Q: What are the two sequences?

A: The target is a HAD family hydrolase from Candidatus Competibacteraceae: MDLVIFDCDGVLVDSEILALRVLERELARLLPDIDAAPLLHNTAGISTADILTMVQQRTGQTLPPGAVPAIIAAIDRALDEQVEPIPGARAAIEQIPTLKAVASNSSLASVRRSVRRASLADYFGDRLFSAELVANPKPAPDLYRYAAERLGVEASRCLVIEDSVSGVRAARAAGMAVIGFTGASHTPADQPQRLRDVGAAVVLNRMDTLPAWVNGWPSAA

The starting binder is a nanobody: QVQLVESGGGLVQAGGSLRLSCTASGRTSSNLITAWFRQAPGKERDRVSAILWDGFTIWYHDSVKGRFTISRDNAKNTVYLQMNSLKPEDTAVYYCAAVDTSNTNSPEVKTYWGQGTQVTVSS

Predicted starting complex, target first:
């Protein structure tokens, strides 16, 4: 393998649990007559705007004007201030000598903040890629193809670390091998099988096992 | 314990073909990644090709792409490497390796290796 491409959210930073906590809090405040928590199960990989559309449709409740951008801004502030790294991510990345990059559906600004917050900036440098740079986000292959092309590495020599069905689909469509990761907080019990079903070669639930799989990778290198 | 047995090696003239087989037996999991490696005298072991248990995820080293084809027959627990348009530089001992993906709780990856089969391509 000549390039390892990490997803950011749910792989490097434990951002999804924090985003869900903020979303639940804001919905409780704005729609006090509903219990939003059950509606937020299994929303991984779904945008905040689409989740809020789903909540309004299922509950018959309407959010106030401007609520959607305000909730998104509250999530961004919480991520800036409170996001924690995935346990063992830095230690695992230190043990992987292969060239490394990040590819995320999040904004480039958000990716930069997350990487800095996790103390990983030195390992990635400027090799941070956002769906803002391409026509189609994950699950389309565009972002992973763009990252590999920008770094001059053939897709068959790339290994992707992903926590989402959407991300595994994107990497597989780009012709890249994928290690699934389920060690983030609030990972559904059936997530390992979901990731295997869409083409993850192996699914790991702890970062301390990742270096052995990456460095000893027997597959399509 | 998984055991891997390679077969199909031999001597062939340049431009010729061989088909290698790797049969897994013993205590196997359903989720083996299987790969072919080769080692020429005085050189490091190189990855040649790999196939995931799903039969769809396939990789080839650039030097063999278009000439070699990996496939699997799950009913026989066998992975094949069809080698066409062989060149003298393909001369090596070819090894089958398998990785059991069912035990991910250990920081160690358990890799099973075959004993190797000699492929010699004469000019």
């Amino acid at each position: 393998m000549d390039l390892v491409i990490f997803d950011c959210d749910g792989v490097l930073v434990d951002s999804e649990i924090l985003a869900l906590r903020v979303l639940e809090r804001e919905l409780a405040r704005l729609l006090p007559d509903i219990d939003a928590a059950p509606l937020l199960h299994n929303t991984a990989g779904i945008s905040t705007a689409d989740i809020l559309t789903m909540v309004q449709q299922r509950t018959g409740q309407t959010l106030p004007p401007g609520a959607v951008p305000a909730i998104i801004a509250a999530i961004d502030r919480a991520l800036d201030e409170q996001v924690e790294p995935i346990p063992g991510a830095r230690a695992a990345i230190e043990q992987i000598p292969t060239l490394k990059a990040v590819a995320s559906n999040s904004s480039l600004a958000s990716v930069r903040r997350s990487v800095r917050r996790a103390s990983l900036a030195d390992y990635f440098g400027d090799r941070l890629f956002s769906a803002e740079l391409v026509a189609n986000p994950k699950p389309a292959p565009d972002l992973y193809r763009y990252a590999a092309e920008r770094l001059g590495v053939e897709a068959s020599r790339c290994l992707v670390i992903e926590d989402s069905v959407s991300g595994v689909r994107a990497a597989r469509a780009a012709g890249m091998a994928v290690i699934g990761f389920t060690g983030a907080s609030h990972t559904p019990a059936d997530q390992p099988q979901r990731l295997r079903d869409v083409g993850a070669a192996v699914v790991l639930n702890r970062m301390d096992t990742l270096p052995a799989w990456v460095n000893g990778w027997p597959s399509a290198a | 314990q998984v055991q891997l047995v390679e077969s199909g090696g031999g001597l062939v003239q340049a431009g010729g073909s061989l088909r290698l087989s790797c049969t897994a037996s013993g205590r196997t999991s359903s989720n083996l990644i299987t790969a072919w490696f080769r080692q020429a005298p005085g050189k490091e072991r190189d990855r040649v090709s790999a196939i995931l248990w799903d039969g769809f995820t396939i990789w080839y080293h650039d030097s063999v792409k278009g000439r070699f084809t990996i496939s699997r027959d799950n009913a026989k627990n066998t992975v094949y490497l069809q080698m066409n348009s062989l060149k003298p530089e393909d001369t090596a001992v070819y090894y089958c390796a398998a990785v059991d993906t069912s035990n991910t709780n250990s920081p160690e990856v358990k890799t099973y290796w075959g004993q190797g089969t000699q492929v010699t391509v004469s000019s």

Q: Where does it sit?

A: Mainly on the target's C-terminal region, from the strand around V202 to the helix bearing W213 and the tail at W217 and P218, and also against S156, R157 and R172. Numbering is sequential along each chain, with no antibody scheme, so every residue cited above 123 is the target's. All structures and outcomes here are computed predictions, not laboratory measurements. Each step is compared with the reference, the best design so far.

Q: What comes of the first step, S29V with N105D?

A: S29 in CDR1 has no steady contact, while the backbone of N105 in CDR3 hydrogen-bonds to R206. Predicted binding is reduced. The variant has no reliable placement, and this step cannot separate the two mutations.

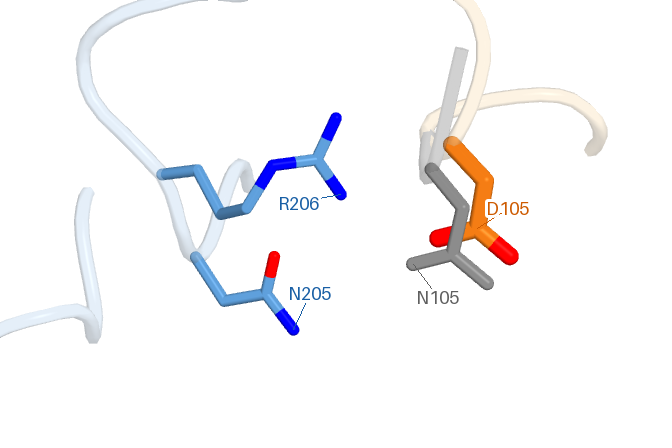
N105D near N205 and R206, with the old side chain gray, the new one orange and target residues blue. Only one of the repeated predictions is pictured each time, with dashes for its possible hydrogen bonds; only those that persist from model to model count as bonds in the text.

Q: And I33V with P107R?

A: I33 in CDR1 rests on W217, and P107 in CDR3 grazes D208, T209 and A212. This is expected to be a weaker binder, with an uncertain pose. Valine may cover the tryptophan less well, or arginine may disturb the loop.

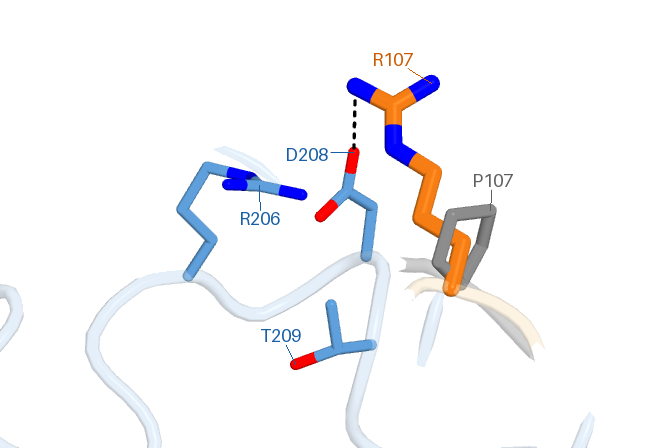
P107R beside target R206, D208 and T209.

Q: What about N105D alone?

A: N105 holds R206 through its backbone, and predicted binding is about unchanged. Aspartate keeps that bond and adds a salt bridge to R206, perhaps too exposed to water to help. This points to S29V, or the combination, as the first step's problem. The reference stays.

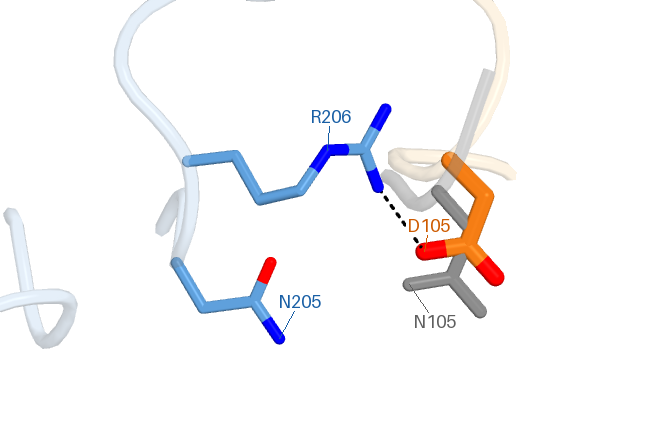
N105D with target N205 and R206.

Q: How do L52K and T104K fare?

A: L52 in CDR2 lies against A201, and T104 in CDR3 against L204. Predicted binding drops, and no dependable pose emerges. Both partners are nonpolar, so burying a charge against either could be costly.

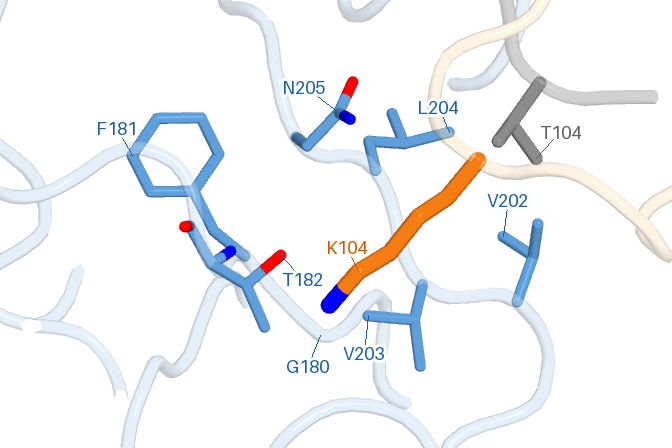
T104K laid onto the reference pose, near target V202, V203 and L204.

Q: What happens with S106G and P107A?

A: These CDR3 residues only skim the target, S106 at T209 and P107 at D208, T209 and A212. The variant is expected to bind more weakly, and its position is unresolved. Such light contacts explain little, though the pair may loosen the loop.

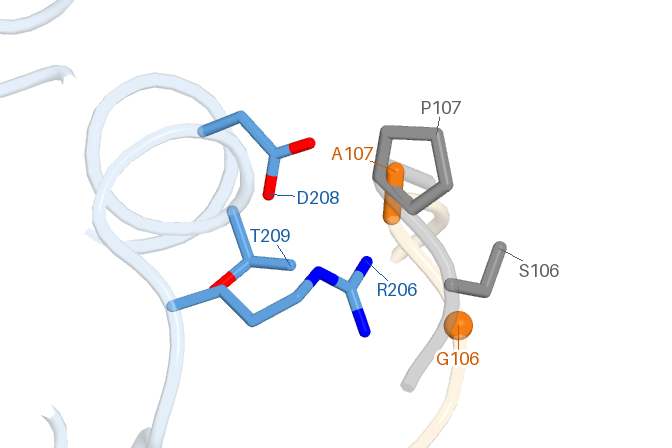
S106G and P107A near target R206, D208 and T209.

Q: And W59N with D100Y?

A: W59 in CDR2 leans on S156 and hydrogen-bonds to its backbone, while D100 in CDR3 brushes W213. Predicted binding is reduced, with no trustworthy pose. Asparagine lacks tryptophan's reach and broad face, but the added tyrosine could also be responsible.

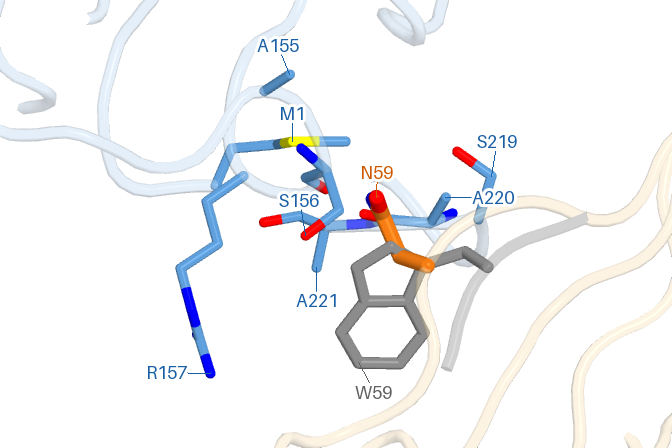
W59N laid onto the reference pose, near target S156, R157 and S219.

Q: What do D100E and N105L do?

A: D100 is at the edge of W213, and N105 has its backbone bond to R206. A weaker binder is expected, and it cannot be placed with confidence. Leucine may suit that polar spot poorly, or the longer glutamate may unsettle CDR3.

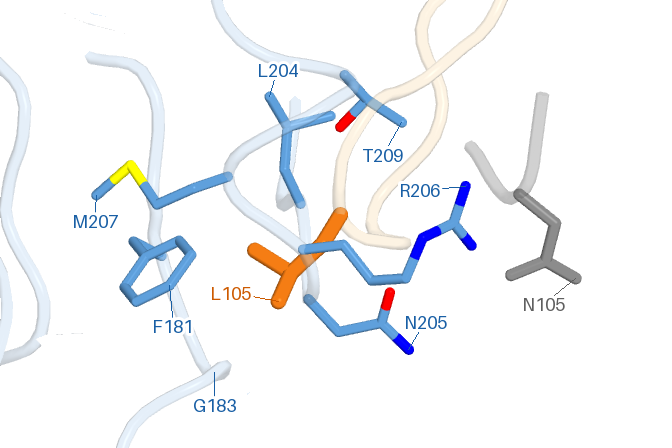
N105L laid onto the reference pose, near target L204, N205 and R206.

Q: How about W53I with P107R?

A: W53 in CDR2 lies against R196, and P107 lightly meets D208, T209 and A212. Predicted binding falls, and the pose is uncertain. Isoleucine gives up a ring that suits arginine, but both variants carrying P107R fare worse, so either mutation could matter.

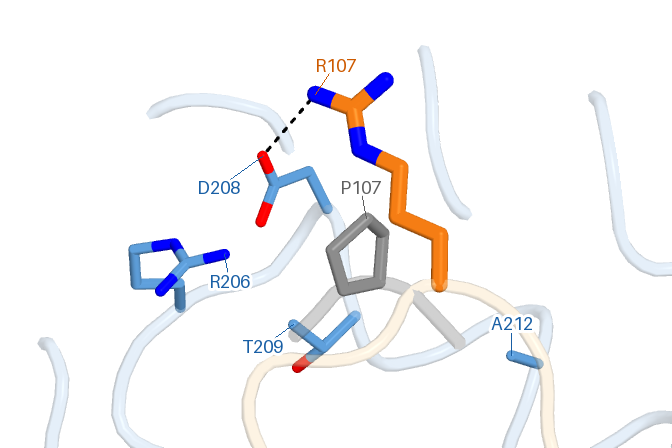
P107R near target R206, D208, T209 and A212.

Q: And P107G by itself?

A: It removes the ring that skirts D208, T209 and A212, and predicted binding stays about level. Glycine still grazes T209 and A212, while T104 gains contact with V202 and a hydrogen bond to the V203 backbone. The proline seems dispensable, but the mutation is not kept.

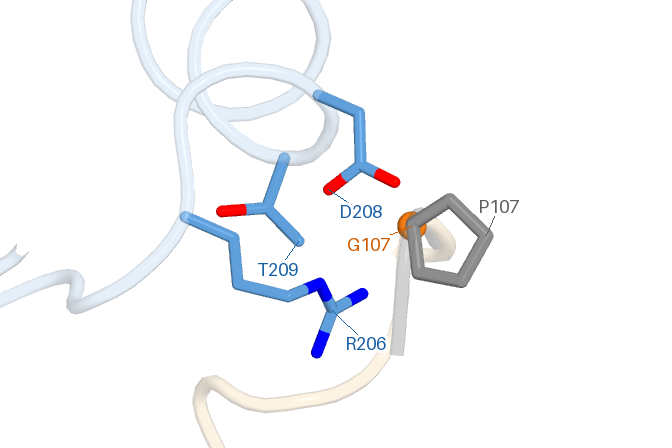
P107G beside target R206, D208 and T209.

Q: What if I33L accompanies P107G?

A: I33 sits on W217, and P107 is peripheral. This design is expected to be a weaker binder and has no settled pose. Since P107G alone is neutral, I33L is the likelier cause. Together with the I33V variant, this hints that isoleucine's particular shape suits W217.

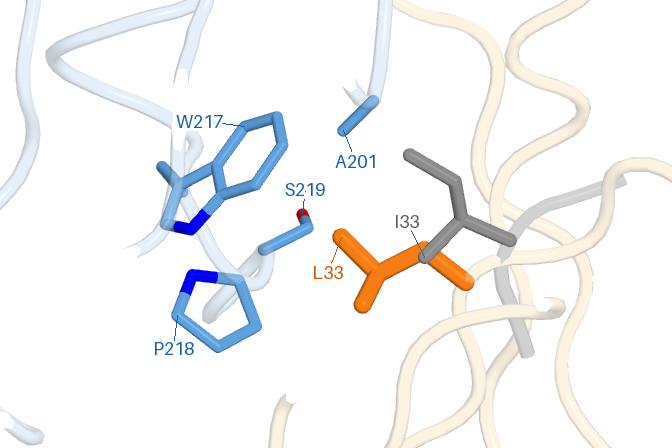
I33L near target A201, W217 and P218.

Q: What does T57I do?

A: T57 in CDR2 touches R172 and hydrogen-bonds to it. Predicted binding is greatly improved, and this becomes the reference. I57 itself makes no steady contact. Instead, F56 settles against R172 and G175, and A50 meets P218, while W53 leaves R196 and W59 stops pressing on S156. The benefit is probably indirect: releasing the threonine's bond may let CDR2 present its phenylalanine to the target.

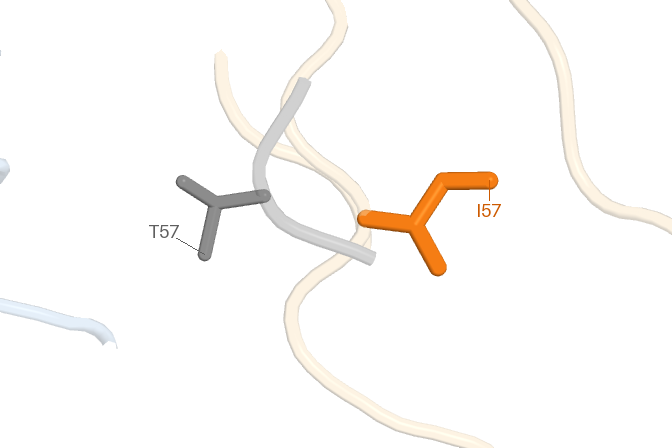
T57I with the old binder laid onto the new pose, and no target residue close enough to be drawn.

Q: What comes of F56Y with V109R?

A: F56 now covers R172, G175, M176 and A177, while V109 in CDR3 contacts A212, W213 and A220. Predicted binding is sharply reduced, with no reliable pose. A hydroxyl may crowd the first patch, or a long charged side chain may clash with the nonpolar second.

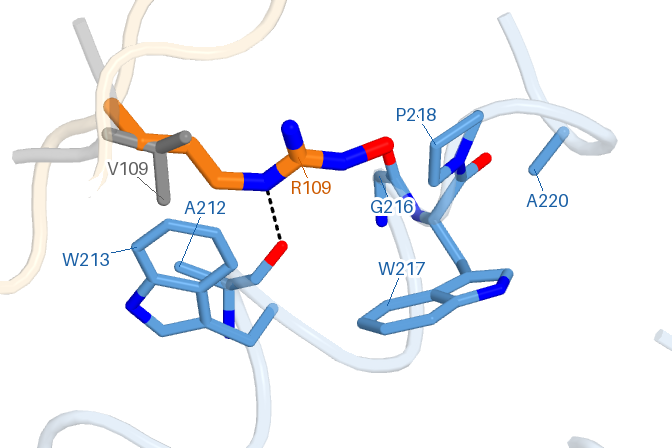
V109R near target A212, W213, W217 and A220.

Q: And F56V with N105Q?

A: F56 spans the patch from R172 to A177, and N105 in this reference only grazes N205 and R206. The variant is expected to be a much weaker binder. Glutamine hydrogen-bonds to R206, but valine scarcely reaches R172. The D54 salt bridge to R172 goes, as do the A50 contact with P218 and the R47 bond to the W217 backbone. Losing the ring is a plausible cause, though it is not isolated here.

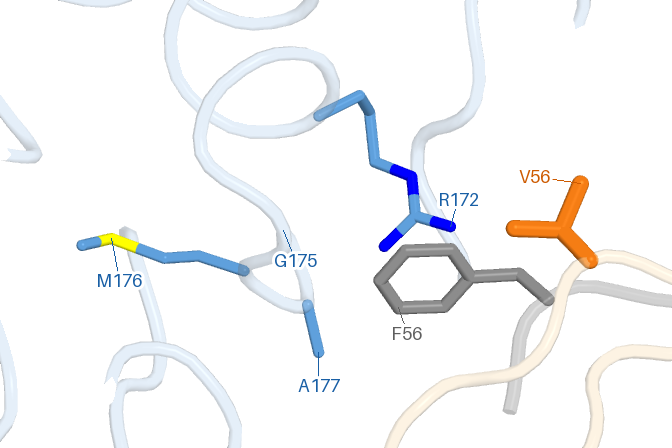
F56V beside target R172, G175, M176 and A177.

Q: How do D100V and T101Y fare?

A: D100 brushes W213, and T101 in CDR3 nestles against V202 and W213. Predicted binding is far lower. V100 has no steady contact, and Y101 instead lies against R196 and hydrogen-bonds to it. The binder shifts, gaining contacts with A201 and N205 but losing some with S219 and A220. Tyrosine may be too large for threonine's niche, although D100V could contribute.

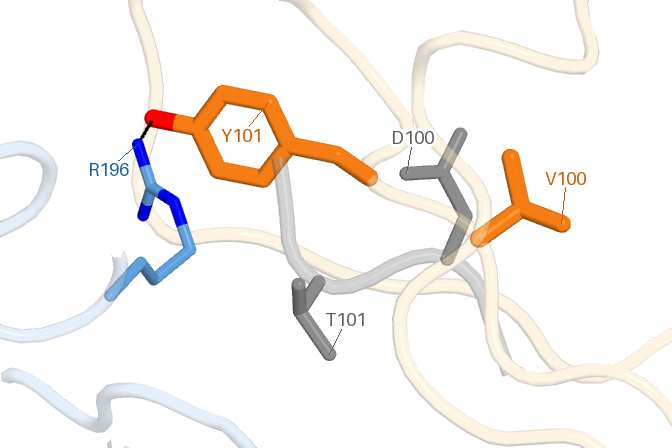
T101Y and D100V near target R196, with the old binder laid onto the new pose.

Q: What about F56R alone?

A: It replaces the ring lying on R172, G175, M176 and A177, and a much weaker binder is expected. The pose moves, with R56 touching D197 and G199 and bonding to the backbone of R196 and D197. D46 gains a salt bridge to R157, but the D54, A50 and R47 interactions vanish as they do with F56V. Arginine probably suits neither the positive R172 nor the nonpolar surface beside it.

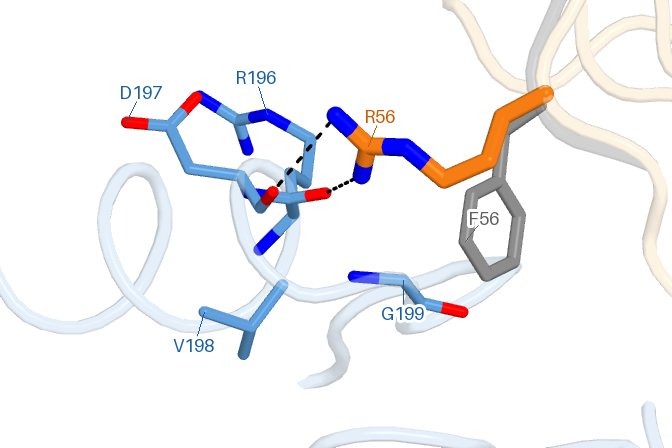
F56R near target R196, D197 and G199, with the old binder laid onto the new pose.

Q: And V99I with T104P?

A: In CDR3, V99 contacts W213 and S219, and T104 rests on L204. Predicted binding is improved, and both mutations are kept. I99 touches W213 and P218, while P104 lies on V202 and V203 and its backbone hydrogen-bonds to W213. Framework R47 bonds to the backbone of P218 and A220, though F37, V109 and W113 lose contacts with the tail. Fuller nonpolar packing and a stiffer loop may both help, but neither mutation can be credited alone.

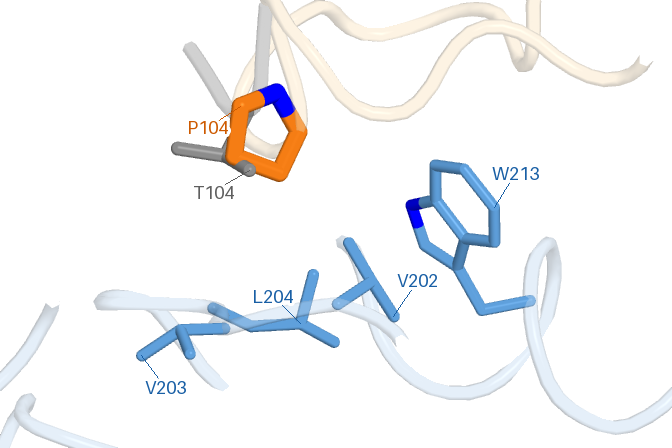
T104P with target V202, V203, L204 and W213.

Q: Which design is best overall?

A: The one carrying T57I, V99I and T104P. It is expected to be a much stronger binder than the start, and its interface is predicted with confidence: QVQLVESGGGLVQAGGSLRLSCTASGRTSSNLITAWFRQAPGKERDRVSAILWDGFIIWYHDSVKGRFTISRDNAKNTVYLQMNSLKPEDTAVYYCAAIDTSNPNSPEVKTYWGQGTQVTVSS

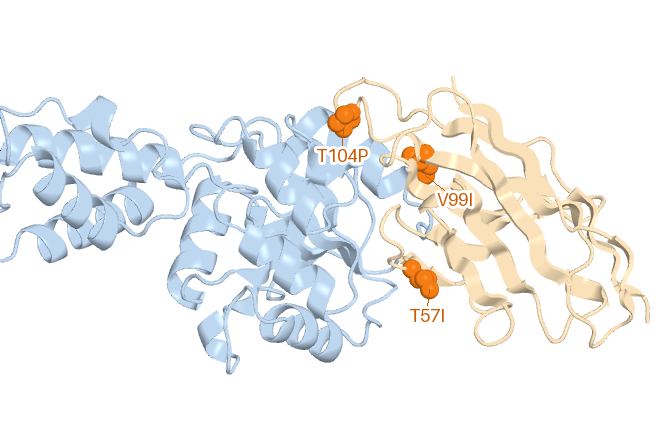
The final complex, with the target pale blue, the binder pale orange and the side chains that differ from the start as orange spheres.

Q: What does this target want from a binder?

A: The predictions favor a mostly nonpolar center. Binder I33 meets W217, L52 meets A201, and I99, a small T101, P104 and V109 gather around W213 and its neighbors V202, A212 and P218. In CDR2, they favor phenylalanine at 56 over the patch from R172 to A177, with isoleucine rather than threonine next door.

Polar contacts surround this center: D54 with R172, D62 with R157, K65 with E154, N31 with R196, N105 with N205 and R206, and R47 with the tail's backbone. W59 adds a broad face against S156 and S219.

The clearest thing to avoid is replacing F56, especially with arginine. Paired mutations also caution, less firmly, against reshaping I33, shrinking W59, enlarging T101, or placing positive charges at 52, 104, 107 or 109. An extra salt bridge or hydrogen bond does not by itself improve predicted binding here.